# A helical minibinder against a willow phosphotransfer protein

The target is a histidine-containing phosphotransfer protein from Salix, one of a family that relays phosphoryl groups in plant signalling. The site is a mostly helical surface, with nonpolar and small residues bordered by charged side chains.

Target sequence: MASTPLRQQLSIMRQSLFDEGIQDHEQVSYLETLENEDDPDFIENVFTLFLRDSTRYIDSIEKAFETSPVDYPIMERMMYGLKGSSASIGASKINVETNTLRNFFHDGDMESKASLQKLNAEHANFKEKLVVYVGVILSL

Starting binder, 63 residues: NAEKLYLKYILFTIFGYIKKNGDKEEVIEFIEVIIEEVEDDEELSEDEKEIIKEFLEYIKEKL

Computed backbone of the complex, before any changes:
Amino acid sequence: MASTPLRQQLSIMRQSLFDEGIQDHEQVSYLETLENEDDPDFIENVFTLFLRDSTRYIDSIEKAFETSPVDYPIMERMMYGLKGSSASIGASKINVETNTLRNFFHDGDMESKASLQKLNAEHANFKEKLVVYVGVILSL
Amino acid sequence: NAEKLYLKYILFTIFGYIKKNGDKEEVIEFIEVIIEEVEDDEELSEDEKEIIKEFLEYIKEKL
């Protein structure tokens, strides 16, 4: 059928996200069980919501870090948002990097900058892949 | 609708956090972030905001 190549592409992409450690297989599998006839677009909606929220959390963290003095309360609050949301969709690398930043954000300018740079890189990599994945879902 | 998706996503997020051995305090802080975001959401009606916030406060109480 016309959608069979797209479903195969989706399966390959999904597996690569697990193989690269970008997403947790168990958590994504659980998330997928929530999609049904009552909520047929659940996965695409949840992934789209995560992309919006994670971008906003990271932007807020960066702005708070550039404030003089550093707005540590805002950074911490946004890190809670990012940690919770990344855990929910099994974004394993982002979740780990958020925890790393949380451990370092008081310690000094150099450690905090390096950690935030890595978080940005992991988020950009995941966003690039997830946008394509959702695009394939929307094409079915 | 937006309200139903929001509640389902929030519930899933909270339970996923707990399943990943999240600290109770971290879950509470996350819920408080979401409550503030709900208050500021321009696409939700005041009735929808109240329903979501009451549910989130209930979840916090049960943790």

All structures and binding effects described here are computed predictions, not laboratory measurements. Each mutant is made from and compared with the reference, the best design so far, and its substitutions are carried forward only if it becomes the new reference.

## The glycine patch and its charged surroundings

When F30G is applied to binder helix 2, binding is predicted to weaken greatly. F30 lies against target G81 and G84, and without it the binder has no reliable placement. Glycines leave a shallow hollow on a helix, which an aromatic ring probably fills and another glycine cannot.

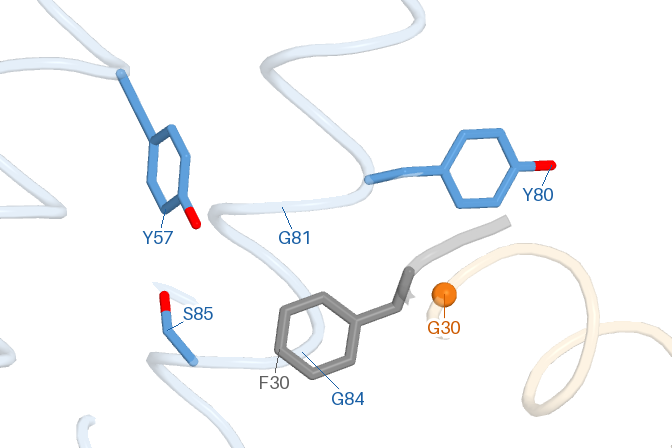
F30G near target G81 and G84, with the old side chain in gray, the new in orange and target residues in blue. In every panel, a dashed line is a polar contact in that particular model; the text goes by what most predictions agree on, which may be fewer bonds.

Once K8I+E26F is introduced, the design is expected to be a weaker binder. In helix 1, K8 pairs with target D39, rests on F42 and hydrogen-bonds to the L34 backbone; in helix 2, E26 pairs with target K83 and R102. Neither nonpolar replacement can form salt bridges, and the mutant's placement is uncertain. Either substitution could be responsible.

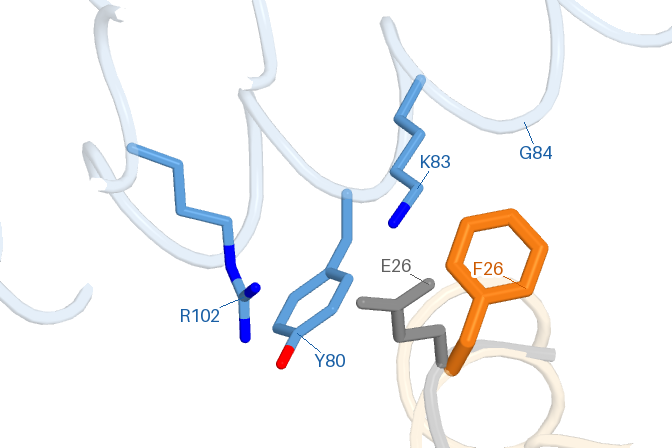
E26F beside target Y80, K83 and R102.

## Helix 1 against the acidic loop and nonpolar patch

Relative to the reference, K4I makes the predicted interaction neither stronger nor weaker. K4 only grazes target D39, and isoleucine finds no lasting partner. Binder K8 also loses its backbone hydrogen bond to target L34, apparently at little cost.

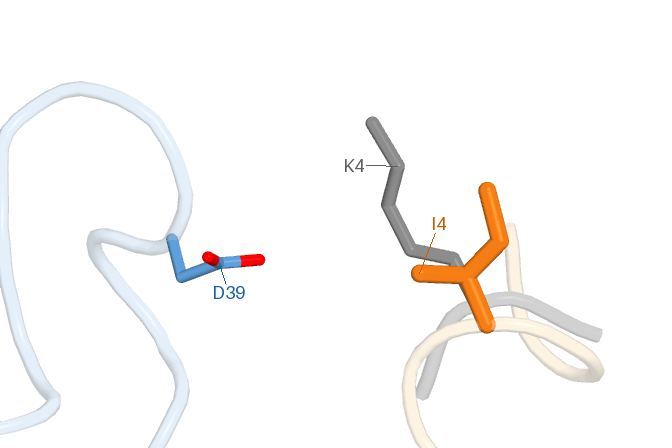
K4I near target D39.

With Y9L applied, modelled affinity persists essentially unchanged. The tyrosine rests on target V46 and L49, which the smaller leucine only brushes, and binder T13 loses its hydrogen bond to target S88. The contacts do not explain why these losses are tolerated.

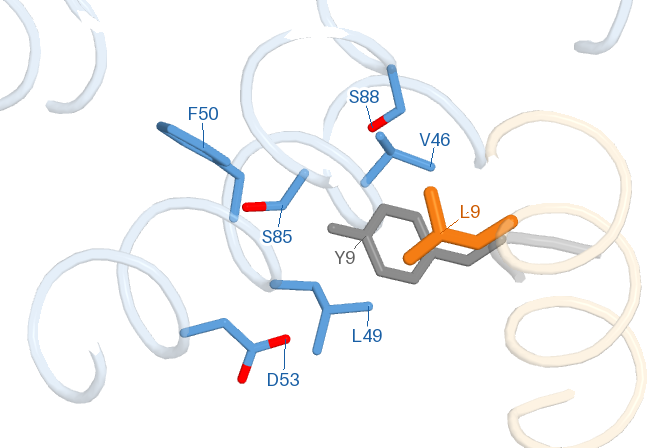
Y9L among target V46, L49 and S88.

Once Y9F is introduced, the binder is predicted to hold neither more nor less tightly. Phenylalanine preserves the packing against target V46 and L49, suggesting that the hydroxyl adds little in this background.

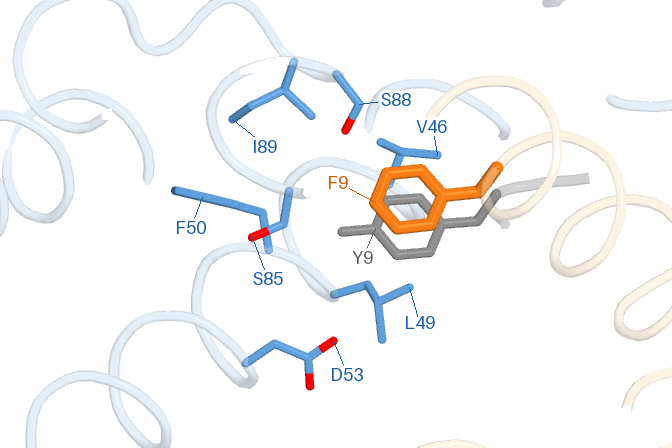
Y9F with target V46, L49, F50 and D53.

## Helix 2 between the target's arginines

Relative to the reference, E37D makes the computed interaction far stronger, and this mutant becomes the reference. Both acids pair with target R56, hydrogen-bond to Y57 and sit near the like charge of D53, but aspartate no longer packs against R56. Elsewhere, binder Y6 gains contact with target L49, while binder E26 and E32 lose packing on target K83 and a backbone bond to R77, respectively. The shorter side chain may hold its charge in place with less loss of freedom, though the contacts do not account for so large a gain.

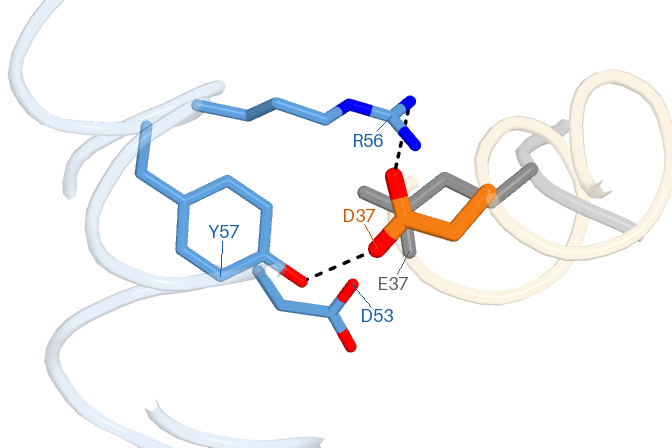
E37D beside target D53, R56 and Y57.

When V33F is applied, predicted binding weakens sharply. Valine fits against target Y57, R77 and G81; phenylalanine keeps these neighbours and adds M78. Contacts shift across the interface: binder N21 gains a hydrogen bond to target K83, for example, while the binder's Y6 and E32 lose polar links to target R52 and R77. The ring may be too bulky, forcing the binder to sit differently.

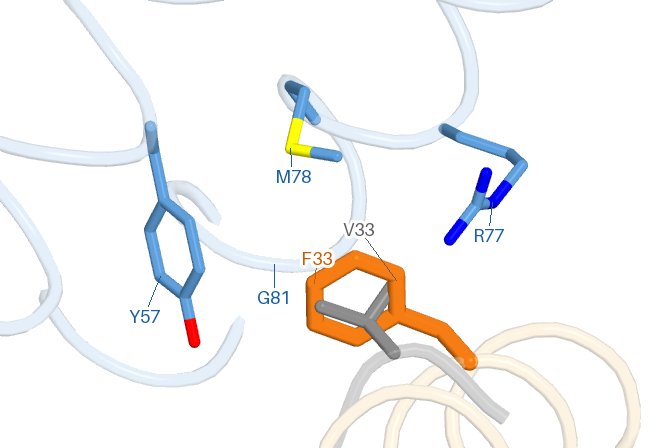
V33F among target Y57, R77, M78 and G81.

Once E32D+I34V is introduced, the binder is expected to be neither tighter nor weaker. Position 32 trades a salt bridge with target R77 for a backbone hydrogen bond, and position 34 loses a faint contact with target Y57. Both appear peripheral.

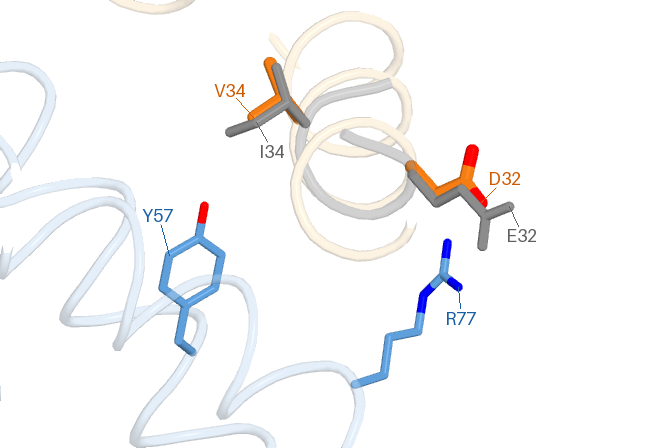
E32D+I34V with target Y57 and R77.

## The central serines and the flanks

Relative to the reference, T13H+E36V makes the modelled interaction weaker. In helix 1, histidine retains threonine's hydrogen bond to target S88 but not its packing on G84 and S88. In helix 2, valine gives up the salt bridge to target R77 and scarcely reaches it. Either loss could matter, and new contacts elsewhere do not appear to compensate.

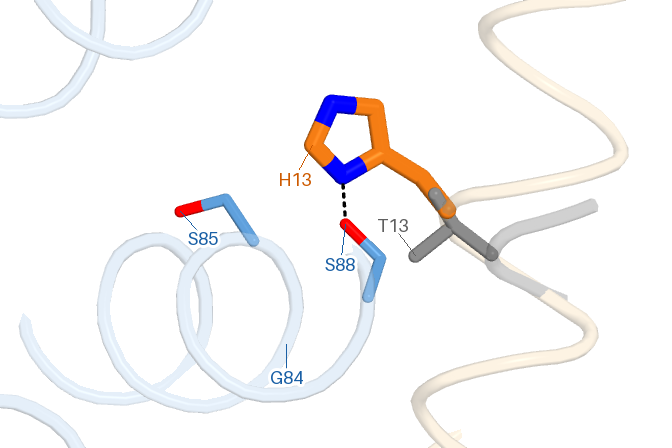
T13H near target G84, S85 and S88.

When K4Y+K8R is applied, the hold on the target is predicted to weaken. K4, which in this reference forms a salt bridge with target D39, becomes a tyrosine that merely rests against it. R8 keeps lysine's polar bonds but loses packing on target L34, and binder Y6 leaves target L49. Lost charge pairing or a poorer fit may be the cause.

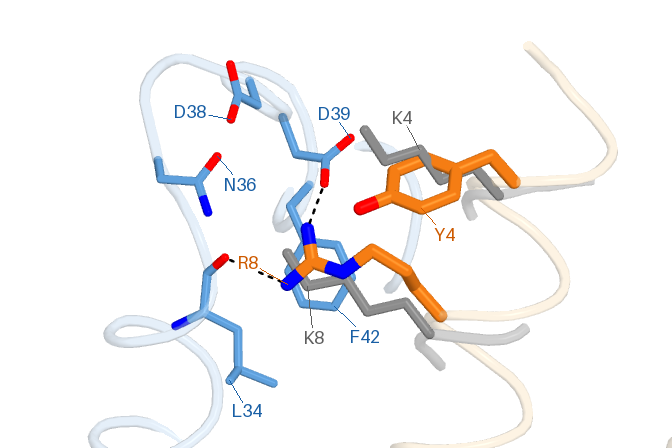
K4Y+K8R beside target L34, D39 and F42.

Once L5I+E29Q is introduced, the design is computed to be a tighter binder and becomes the reference. The partners stay the same: target F42 and N45 for position 5, and Y80 for position 29. Binder K4 gains packing on target D39 and binder E36 a salt bridge to target R56, while binder Y9 slips off target L49. A subtle reseating is plausible, but neither substitution can be credited alone.

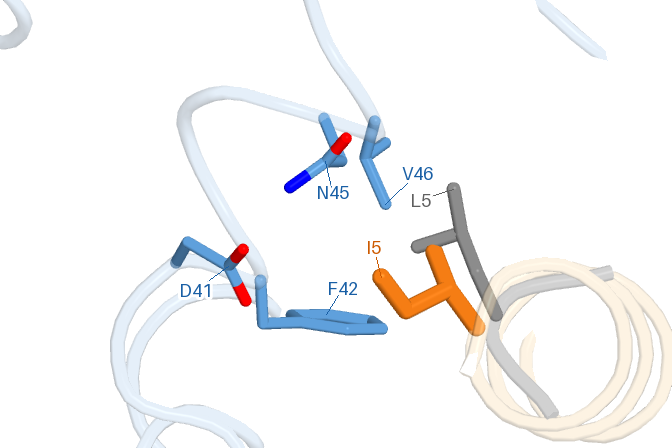
L5I near target F42 and N45.

Relative to the reference, F12L+V33D makes the predicted interaction far weaker, leaving no dependable bound arrangement. F12 in helix 1 spans target Y30, L31, L34 and S88, a surface leucine may cover less well. Aspartate puts a charge where V33 packs closely on target Y57, R77 and G81, probably at a cost in shedding water. The two effects cannot be separated.

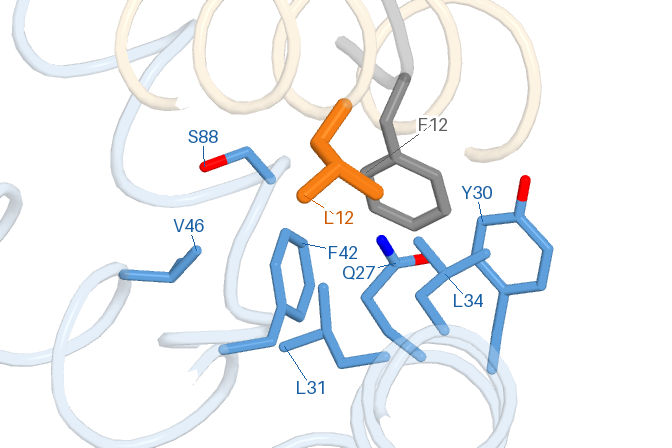
F12L among target Y30, L31, L34 and S88.

With E26K applied, binding is expected to weaken greatly. The glutamate lies on target Y80 and pairs with K83, whereas the lysine mutant has no well-defined placement. Repulsion from target K83 and nearby R102 is a likely reason, and a need for negative charge here would also fit K8I+E26F.

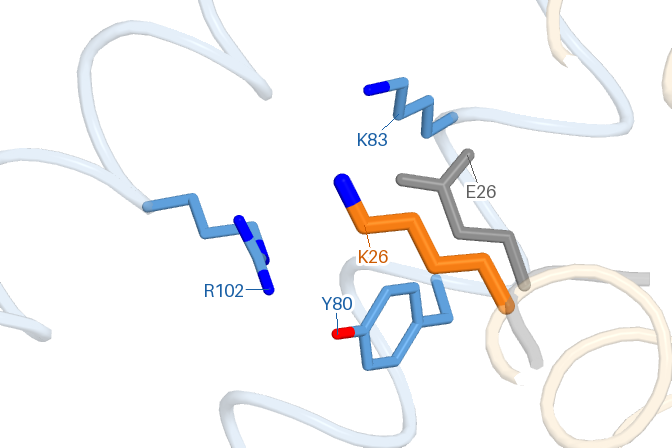
E26K beside target Y80, K83 and R102.

Once T13K is introduced, the design is predicted to be a far tighter binder and becomes the reference. Threonine packs against target G84 and S88 and hydrogen-bonds to the latter. Lysine stays against S88, bonds to it through backbone and reaches target D53 to form a salt bridge. Binder Y9 also gains a hydrogen bond to that aspartate and regains target L49, although binder positions 4 to 6 lose some packing. Lysine probably succeeds by supplying a countercharge where target D53 and binder D37 lie close together.

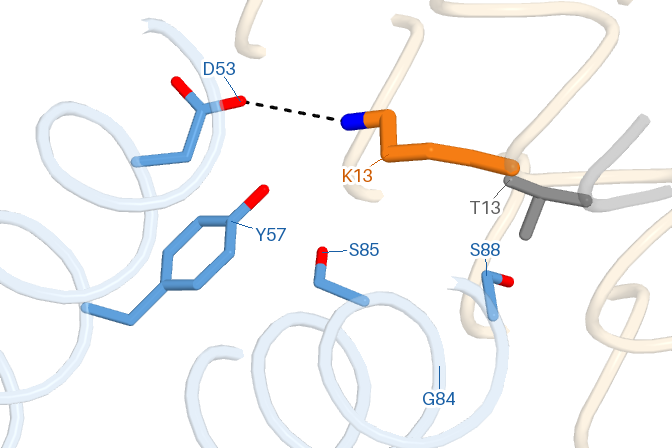
T13K with target D53, Y57, S85 and S88.

## The C-terminal part of helix 1

Relative to the reference, K20E makes the computed interaction neither stronger nor weaker. Lysine pairs with target D24 and lies against Q27, while glutamate only skims A87. Gains and losses elsewhere may balance, or this outlying salt bridge may be worth little in water.

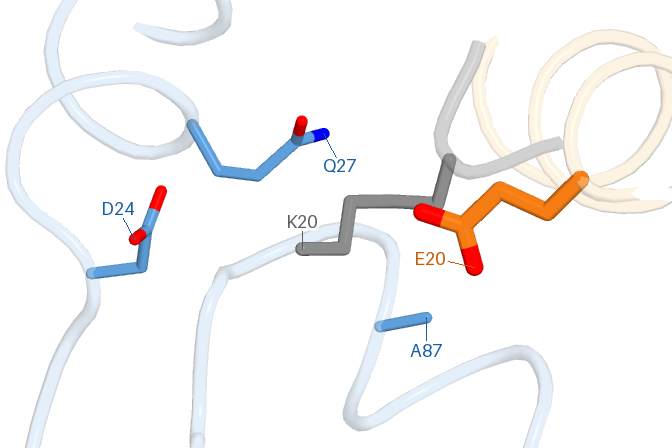
K20E near target D24, Q27 and A87.

When F15I is applied, predicted affinity stays about the same. Isoleucine settles against target Y30, which phenylalanine hardly reaches, so closer contact here brings no evident benefit.

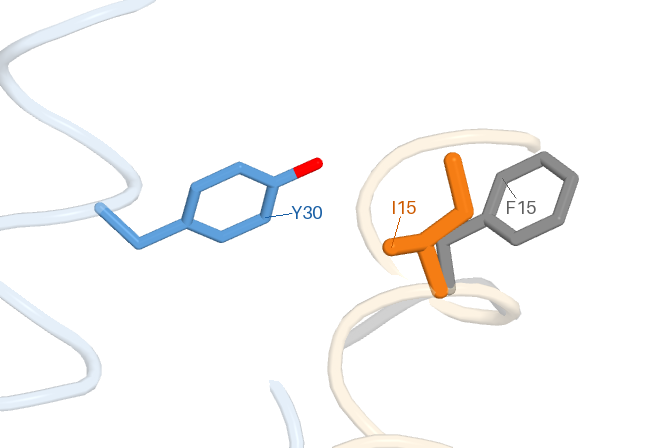
F15I beside target Y30.

Once G16N+Y17E is introduced, the design is modelled as a tighter binder and becomes the reference. Asparagine hydrogen-bonds to target Q27 in place of glycine's backbone bond. Glutamate exchanges tyrosine's contacts with target G84, A87 and S88 for a salt bridge to K83. Among other shifts, binder K13 gains packing on target S85. Charge complementarity may help, as may replacing a flexible glycine within a helix, but neither substitution is tested alone.

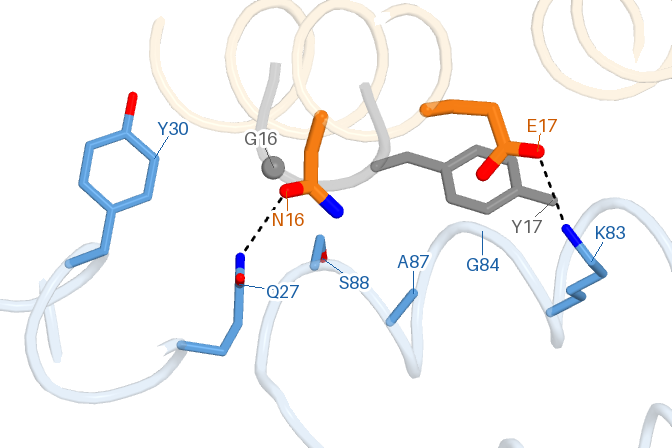
G16N+Y17E with target Q27, K83, G84 and A87.

## The binder's periphery

Relative to the reference, L63A leaves the predicted interaction neither stronger nor weaker. Neither side chain at this terminal loop position keeps in touch with the target. A salt bridge appears between binder D37 and target R56 without noticeable effect.

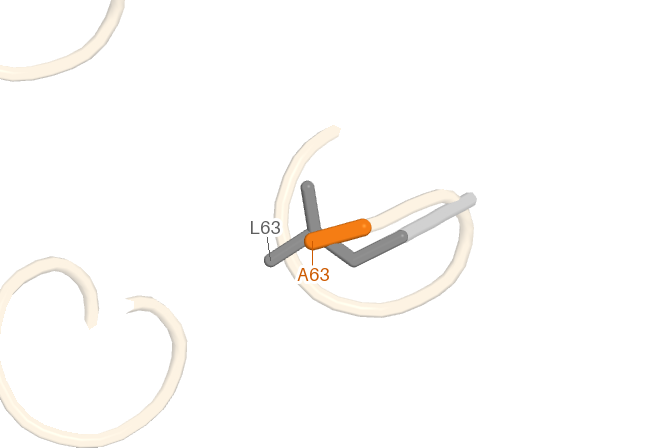
L63A, with no target residue near enough to be drawn.

When E32L is applied, binding is expected to persist much as before. In this reference, the helix 2 glutamate has no stable target partner, and leucine gains none. Binder D37 pairs with target R56 while binder E36 loses packing on target R77, changes that may be minor or may cancel.

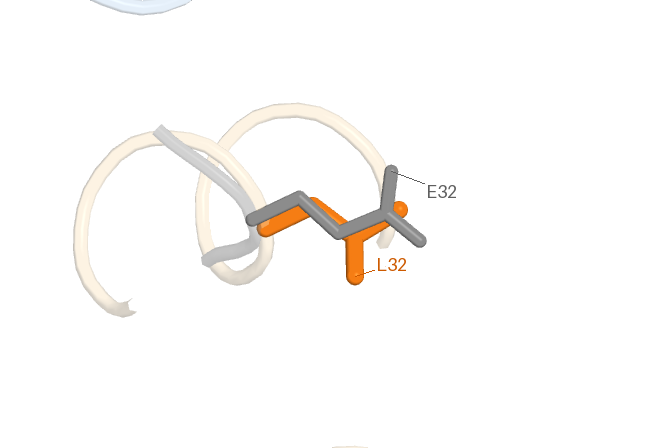
E32L, with no target residue within drawing range.

## The interface as a whole

The best design carries L5I+T13K+G16N+Y17E+E29Q+E37D. It is predicted to bind far better than the starting binder, and its interface is modelled with confidence.

Final sequence: NAEKIYLKYILFKIFNEIKKNGDKEEVIQFIEVIIEDVEDDEELSEDEKEIIKEFLEYIKEKL

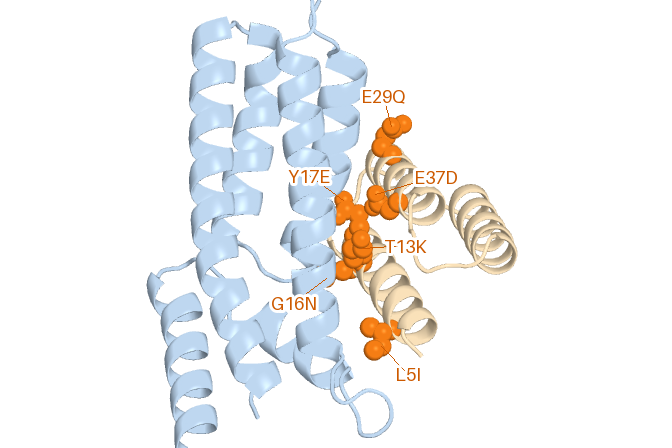
The final complex, with the target in pale blue, the binder in pale orange and side chains that differ from the start as orange spheres.

The predictions favor a closely fitted nonpolar centre: an aromatic ring at binder position 30 over target G81 and G84, and a compact residue such as valine at binder position 33. Binder F12 covers target Y30, L31 and L34, though its importance is not tested alone, while binder position 9 accepts tyrosine, phenylalanine or leucine in the starting background.

Around this centre, they favor complementary charges of suitable reach. The clearest are lysine at binder position 13 for target D53, aspartate at 37 beside target R56 and Y57, and an acid at 26 facing target K83 and R102. Paired substitutions give less direct support to binder I5, N16, E17 and Q29, to lysines near target D39, and to an acid at binder position 36 for target R77.

The changes to avoid, by these predictions, are stripping the ring from binder position 30, adding bulk or probably charge at 33, and reversing the charge at 26. The substitutions tried at binder positions 15, 20, 32, 34 and 63 make little difference to computed binding.